# Nanobody swaps against a DUF448 domain-containing protein

The target is a DUF448 domain-containing protein from Helicobacter pametensis.

Target sequence: MADFEKMHSLASAKSIRMCVVCRNRFVQKDLLRLSMRGDGLKVFDGYGRSFYLCPECLKNPKSEDRLAKIKKFDAQARHQMKEIIVLWESRSRNLLQS

Starting nanobody, numbered sequentially along the chain: QVQLQESGGGSVQAGGSLRLSCVASGSTSPFLMMDWYRQAPGKQRELVAGILFNIITAYGDFVKGRFTISRDNAKNTVYLQMDSLKPEDTAVYYCAAVDRKNPSTLQSYWGHGTQVTVSS

Modelled complex:
Amino acid sequence: MADFEKMHSLASAKSIRMCVVCRNRFVQKDLLRLSMRGDGLKVFDGYGRSFYLCPECLKNPKSEDRLAKIKKFDAQARHQMKEIIVLWESRSRNLLQS
Amino acid sequence: QVQLQESGGGSVQAGGSLRLSCVASGSTSPFLMMDWYRQAPGKQRELVAGILFNIITAYGDFVKGRFTISRDNAKNTVYLQMDSLKPEDTAVYYCAAVDRKNPSTLQSYWGHGTQVTVSS
């Protein structure tokens, strides 16, 4: 069992990251990777500090209160995130989400 | 000065496939949201598919699993794979994107459109 777990870890070169809201671990490609830049909240572009958010926490309206406790998500960042989510939802009401 | 350029449109027979691409120029960072719209003659423009950030997708009901949106954030490019095409899919297809211009402002950008024609 220990050798099996070690071999899986060695054979799986997957990057694992933690969602800043729920603290659960995910494969990096399944997470949103975001950064705060001089012009606000952005999708990570390869430069600077980044943080990760899972899609479930993004969709949960109560995550705003939890985001308020996270140093990387100041009031500006929370407003900017909410603004984008409202825009997405307003146009996607007639769409099937996946 | 951000510009979106669609490509991959053309004429196909019903049941065929096309892959649309939309490449952004003038932007140094990935867009927050990218979408495909379409407009047929005499009809209102309708949202075909959208992708929020890099993983949340949504599709119009008429798509019925035939189209797939995807993006390459490193290239600021969005794709629309269109399979099992029908004559009613004939339209001009537009790429759209949303990005943050400054801390208080989101900016929308639109492409020029690419014609898709599906013959029976």

Every structure and effect on binding here is a model's educated guess, computed rather than measured.

## The CDR2 edge and CDR3

In simulations of the complex, the Ala58→Glu variant binds far less favorably than the reference, which for now is the starting nanobody. Ala58, in CDR2, rests against target Trp88, Leu95 and Gln97. With glutamate, the model finds no reliable binding arrangement. A longer, charged side chain probably fits poorly beside these largely nonpolar neighbors, so Ala58 stays.

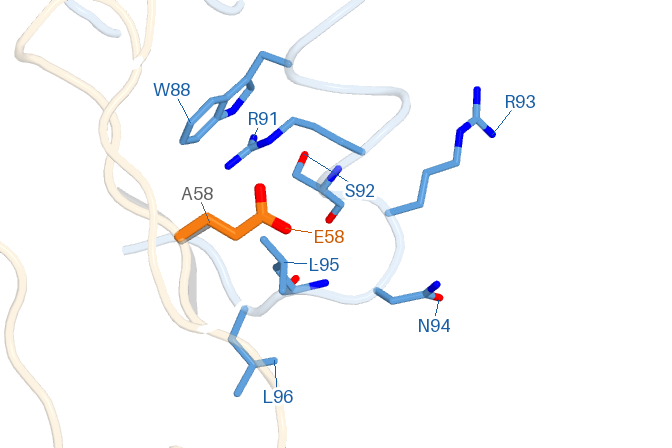
Ala58→Glu overlaid on the earlier pose near target Trp88, Arg91 and Leu95, with the old side chain gray, the new one orange and target residues blue. Here and below, any dashes link polar atoms that lie close in one sampled model; the description keeps to bonds found in a majority of the models.

For Arg100→Val in CDR3, essentially no effect on affinity is expected. The arginine lies against target Asp39, Gly40 and Gln80, forms a salt bridge with Glu83, and makes a backbone hydrogen bond to Lys42. Valine keeps only the Gln80 contact. Meanwhile, binder Asn54 gains hydrogen bonds to the target backbone at Leu31 and Arg33, which may offset the losses. The salt bridge seems dispensable, but without a gain the reference is unchanged.

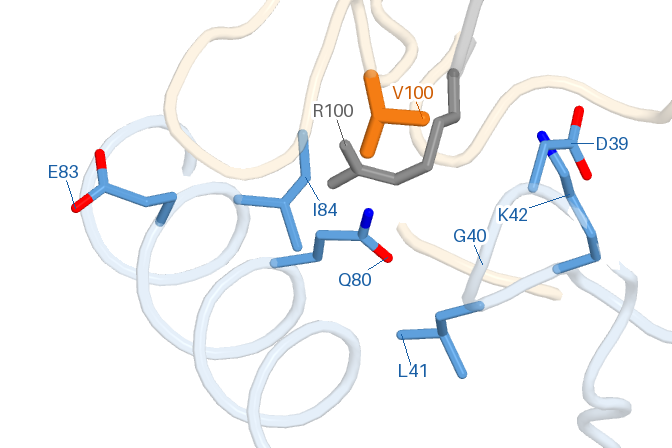
Arg100→Val with target Asp39, Lys42, Gln80 and Glu83.

Combining Ile56→Leu in CDR2 with Arg100→Val is predicted to favor binding. Ile56 contacts target Leu58, Lys59 and Trp88. Leucine holds on to the latter two and reaches Pro55, while binder Leu52 takes up the contact with Leu58. Val100 now gives up arginine's polar interactions for target Ile84. Since the valine alone is neutral, Leu56 appears to make the difference in this background, perhaps because branching farther from the backbone suits the space between the target's helices. Both swaps enter the reference.

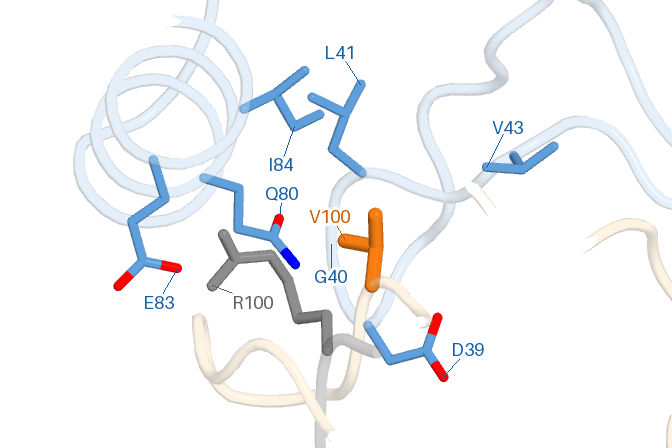
Arg100→Val with target Asp39, Val43, Gln80, Glu83 and Ile84.

## Around the target's strands

The Pro30→Phe variant is one to drop, with much worse predicted binding. In CDR1, Pro30 sits against target Val43, whereas the larger phenylalanine only grazes Val43 and Phe44. Extra hydrophobic surface helps little unless it finds somewhere to nestle. Losing proline's backbone rigidity may also loosen the loop.

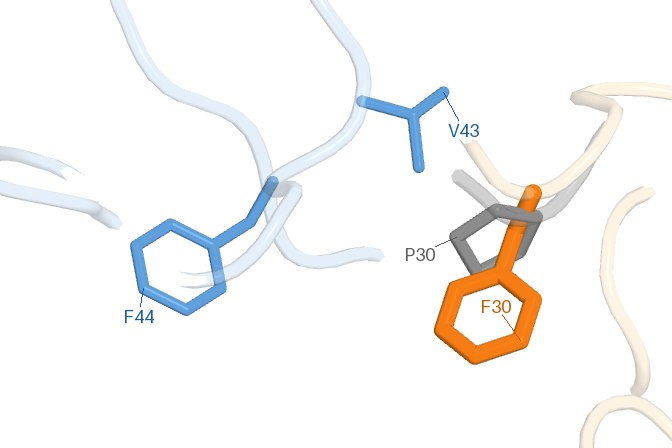
Pro30→Phe with target Val43 and Phe44.

The Ile55→Val variant looks like a worse binder than the reference in the model. Both side chains at this CDR2 position touch target Asp30, Leu31, Leu32 and Pro55, but the variant loses a neighboring contact between binder Leu32 and target Leu32. Valine is a methylene smaller and plausibly fills the same site less snugly. Ile55 is retained.

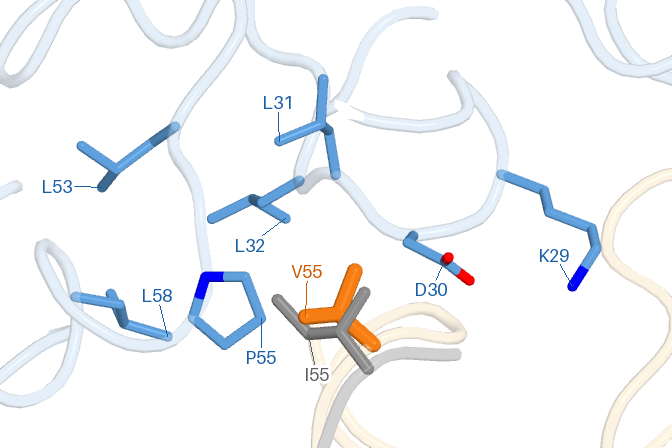
Ile55→Val with target Asp30, Leu31, Leu32 and Pro55.

As far as predicted binding goes, Val100→Gly is detrimental. Valine leans on target Ile84, while glycine makes no lasting contact, and binder Leu32 again parts from target Leu32. Given that arginine and valine perform similarly, the position seems to need a side chain that reaches the target more than it needs a charge. Val100 stays.

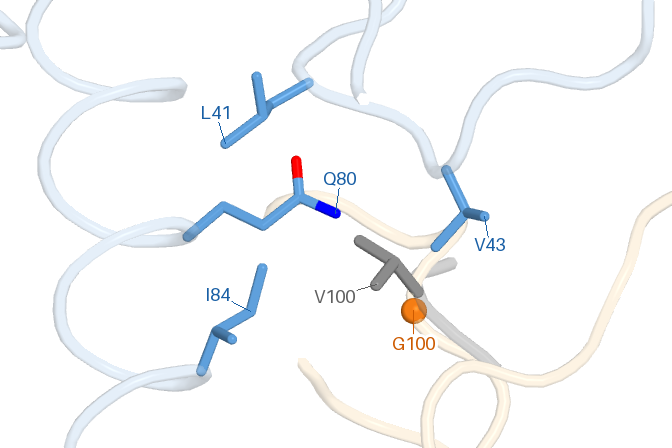
Val100→Gly with target Leu41, Val43, Gln80 and Ile84.

## Facing target Trp88 and Arg91

In simulations, the variant with Asp35→Ala and Gly50→Met binds far less favorably than the reference. Asp35, in CDR1, forms a salt bridge with target Arg91, and Gly50, in CDR2, only brushes target Leu95. With both swapped, no convincing complex emerges. Removing the charge partner could be responsible, as could crowding by methionine, and this variant cannot separate them. Neither is kept.

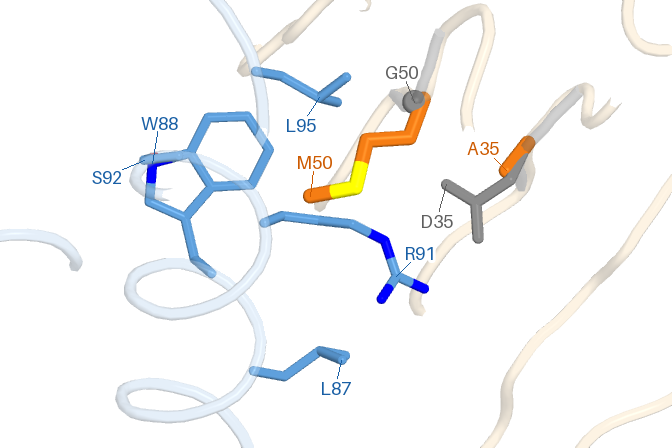
Asp35→Ala and Gly50→Met overlaid on the earlier pose near target Trp88, Arg91 and Leu95.

The expected effect of Gly50→Thr on affinity is beneficial. Where glycine offers only a glancing contact with target Leu95, threonine settles against target Trp88 and Arg91. Its compact side chain probably fills a gap beside the helix while leaving room for the Asp35 salt bridge. Thr50 joins the reference.

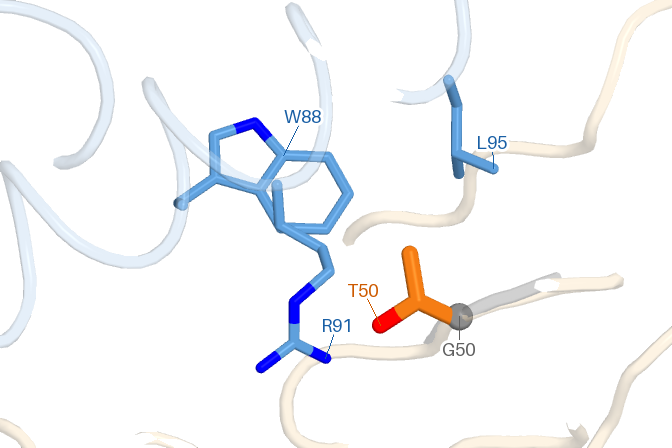
Gly50→Thr with target Trp88, Arg91 and Leu95.

Asp35→Ile is predicted to strongly disfavor binding. The salt bridge to target Arg91 is no longer possible, and the model cannot place the nanobody with any certainty. This time the swap stands alone, which points to Asp35 as an anchor: isoleucine offers arginine's positive charge nothing to pair with. The aspartate stays.

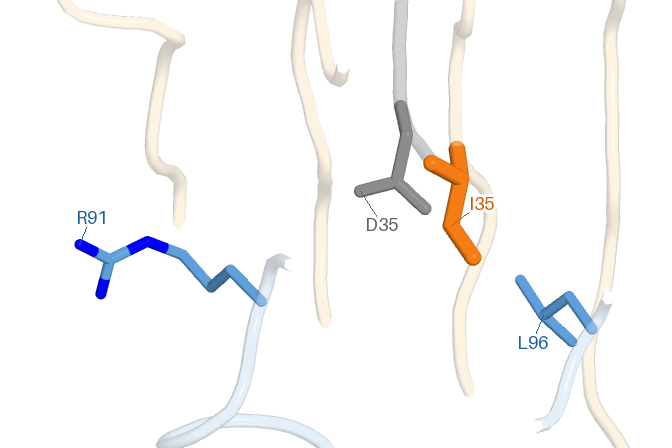
Asp35→Ile with target Arg91 and Leu96.

The variant with Ala58→Trp and Val100→Tyr is a drop, expected to bind far worse. Ala58 touches target Trp88 and Ser92 in the current reference; tryptophan adds Arg91 and a hydrogen bond to the Ser92 backbone. Tyr100 leaves valine's site on target Leu41, Lys42, Val43 and Ile84 to hydrogen-bond with Glu83 and the Gln80 backbone.

The whole nanobody shifts, however, separating binder Leu32 from target Val43 and framework Leu47 from target Leu95. Either large ring, or both, may be levering it out of a better fit despite the new hydrogen bonds.

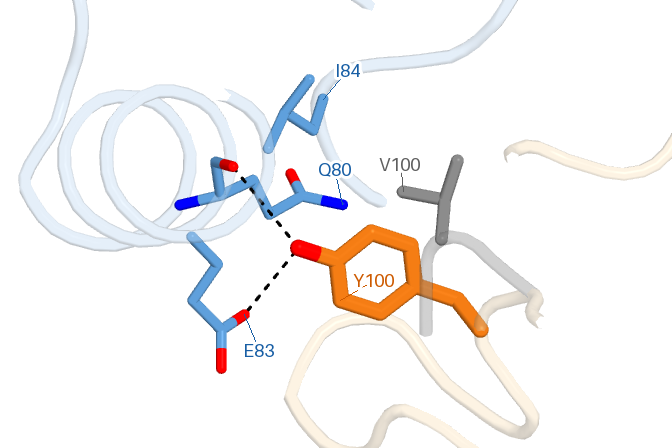
Val100→Tyr with target Gln80, Glu83 and Ile84, the old binder overlaid on the new pose.

The Tyr59→Phe variant looks like neither a better nor a worse binder in the model. Tyr59, at the end of CDR2, has only marginal contact with target Leu95. Phe59 makes a backbone-to-backbone hydrogen bond with target Leu96, an interaction that needs no particular side chain and brings no net gain here. The hydroxyl appears unimportant, and the reference keeps tyrosine.

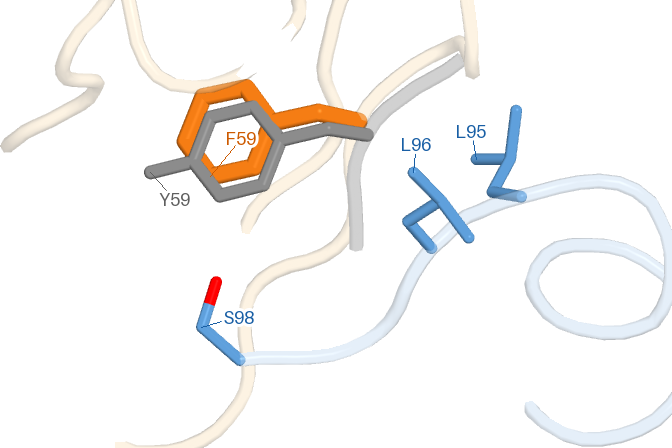
Tyr59→Phe with target Leu95, Leu96 and Ser98.

## The hydrophobic faces of CDR2 and CDR1

For predicted binding, the combination of Leu52→Gly and Thr57→Ser is severely detrimental. Binder Leu52 sits against target Leu58 and Trp88, while Thr57 only skims Trp88. The variant yields no trustworthy pose. Deleting the leucine side chain could leave a cavity between hydrophobic surfaces, although a contribution from Ser57 cannot be excluded. Both swaps are discarded.

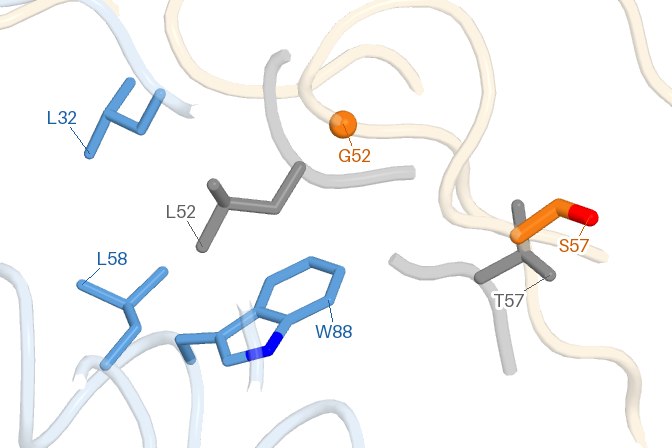
Leu52→Gly and Thr57→Ser with target Leu32, Leu58 and Trp88.

In simulations, the variant with Phe53→Leu and Val98→Leu binds much less favorably than the reference. Leu53 meets the same target residues as the phenylalanine, Leu32 and Val43. In CDR3, Leu98 rests on target Leu87, where valine only grazes Leu87 and Arg91. Elsewhere, binder Pro103 gains target Gln76 and Gln80, and binder Leu47 loses Arg91. These contacts do not explain so large a decline or show which swap causes it. Neither is carried forward.

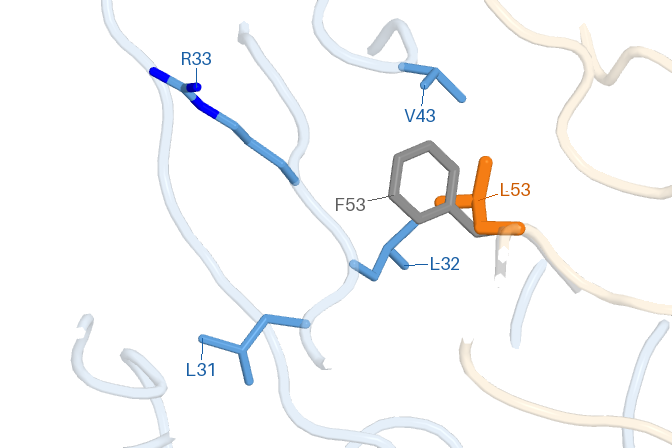
Phe53→Leu with target Leu31, Leu32, Arg33 and Val43.

The expected effect of Leu52→Lys together with Tyr59→Phe is strongly detrimental. No dependable complex is modelled to replace the one in which Leu52 meets target Leu58 and Trp88 and Tyr59 brushes Leu95. Because Phe59 is neutral alone, lysine is the likely cause, presumably by putting a charge into a hydrophobic site. Together with the Gly52 variant, this suggests that the position needs nonpolar bulk. The reference stands.

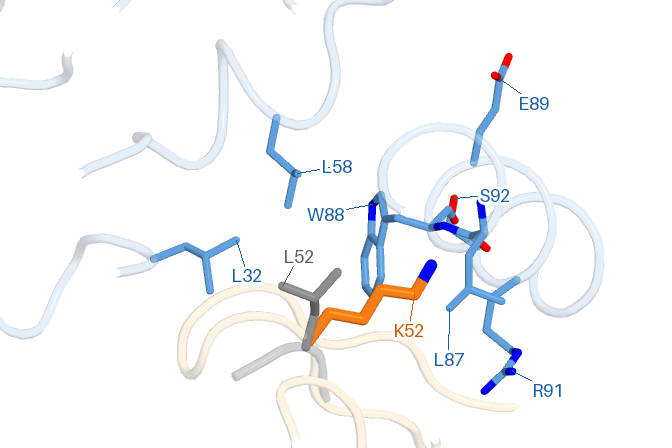
Leu52→Lys overlaid on the earlier pose near target Leu32, Leu58 and Trp88.

Pairing Leu32→Ser with Thr57→Lys is predicted to disfavor binding heavily. In CDR1, binder Leu32 spans target Leu32, Val43 and Ile84, but the small, polar serine retains only a faint contact with Ile84. Lys57, like threonine, scarcely reaches target Trp88, and binder Leu52 loses target Leu58. Leaving the hydrophobic patch uncovered is a plausible cost, though the swaps are not tested separately. Neither is kept.

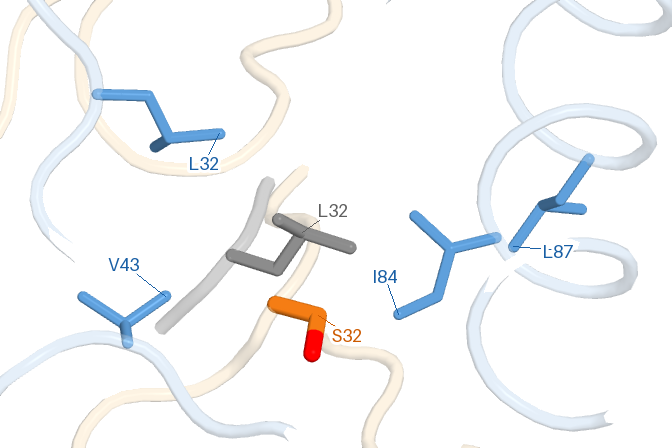
Leu32→Ser with target Leu32, Val43, Ile84 and Leu87.

The variant with Leu32→Met and Thr57→Ile is a drop, with far weaker predicted binding. Methionine keeps target Ile84 but exchanges target Leu32 and Val43 for Leu41, while Ile57 remains at the fringe of Trp88. Binder Leu52 loses target Leu58 and binder Leu56 loses Pro55, and new contacts elsewhere apparently do not compensate. Leucine's branched shape may matter as well as its hydrophobicity. However, both variants at position 32 also replace Thr57, which could be supporting CDR2.

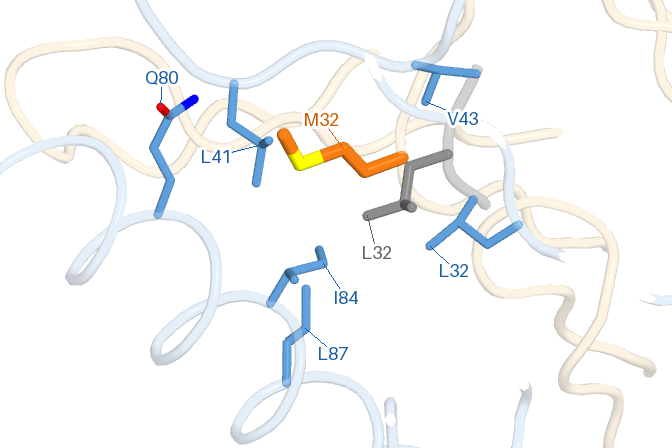
Leu32→Met with target Leu32, Leu41, Val43 and Ile84.

The variant with Asp35→Asn and Leu56→Val looks like a much worse binder in the model, which finds no credible pose for it. Asparagine resembles aspartate in shape but lacks the charge for a salt bridge with target Arg91. Valine has less reach than Leu56, which contacts target Pro55, Leu58, Lys59 and Trp88. The result fits the other Asp35 replacements, but either swap could contribute, and neither is adopted.

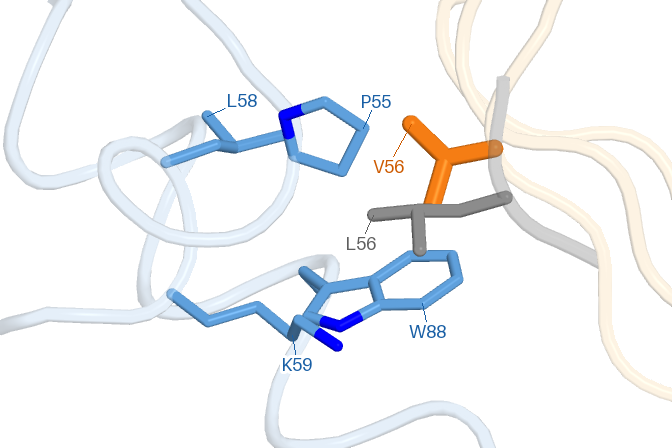
Leu56→Val with target Pro55, Leu58, Lys59 and Trp88.

## The complex as a whole

The best design carries Gly50→Thr, Ile56→Leu and Arg100→Val. It is predicted to bind far better than the starting nanobody, and its interface is modelled with confidence.

Final sequence: QVQLQESGGGSVQAGGSLRLSCVASGSTSPFLMMDWYRQAPGKQRELVATILFNILTAYGDFVKGRFTISRDNAKNTVYLQMDSLKPEDTAVYYCAAVDVKNPSTLQSYWGHGTQVTVSS

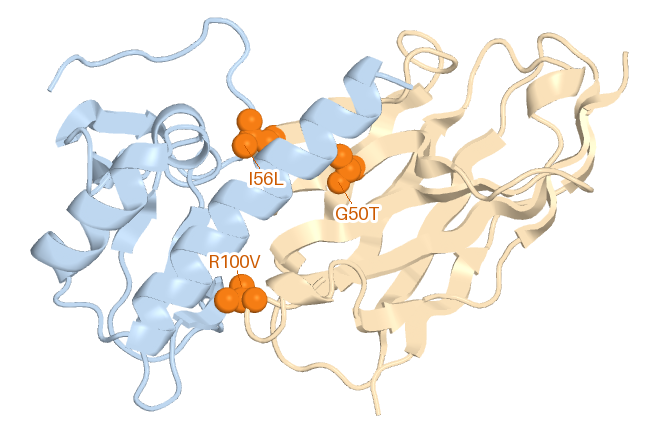
The final complex, with the target pale blue, the binder pale orange and side chains that differ from the start as orange spheres.

The predictions favor a closely fitted hydrophobic surface anchored by a negative charge. That charge is binder Asp35, facing target Arg91, with a compact threonine at position 50 against Arg91 and Trp88. Binder Met33 and Leu47 rest on the same helix, though they are untested. Leucines at binder positions 52 and 56 suit the space between target Leu58 and Trp88, and position 58 is best left small and uncharged.

Toward the target's strands, the predictions favor binder Pro30 against Val43 and the full length of Ile55 against Leu32 and Pro55. Binder Leu32 and Phe53 are worth keeping over target Leu32 and Val43, although that evidence comes from paired swaps. Position 100 needs a side chain that reaches the target, and valine against Ile84 is sufficient. Position 59 tolerates tyrosine or phenylalanine.

The changes to avoid, by these predictions, are removing the charge at 35, introducing charge at 52 or 58, and trimming side chains that fill hydrophobic sites. Large aromatics fare poorly too, both alone at 30 and together at 58 and 100.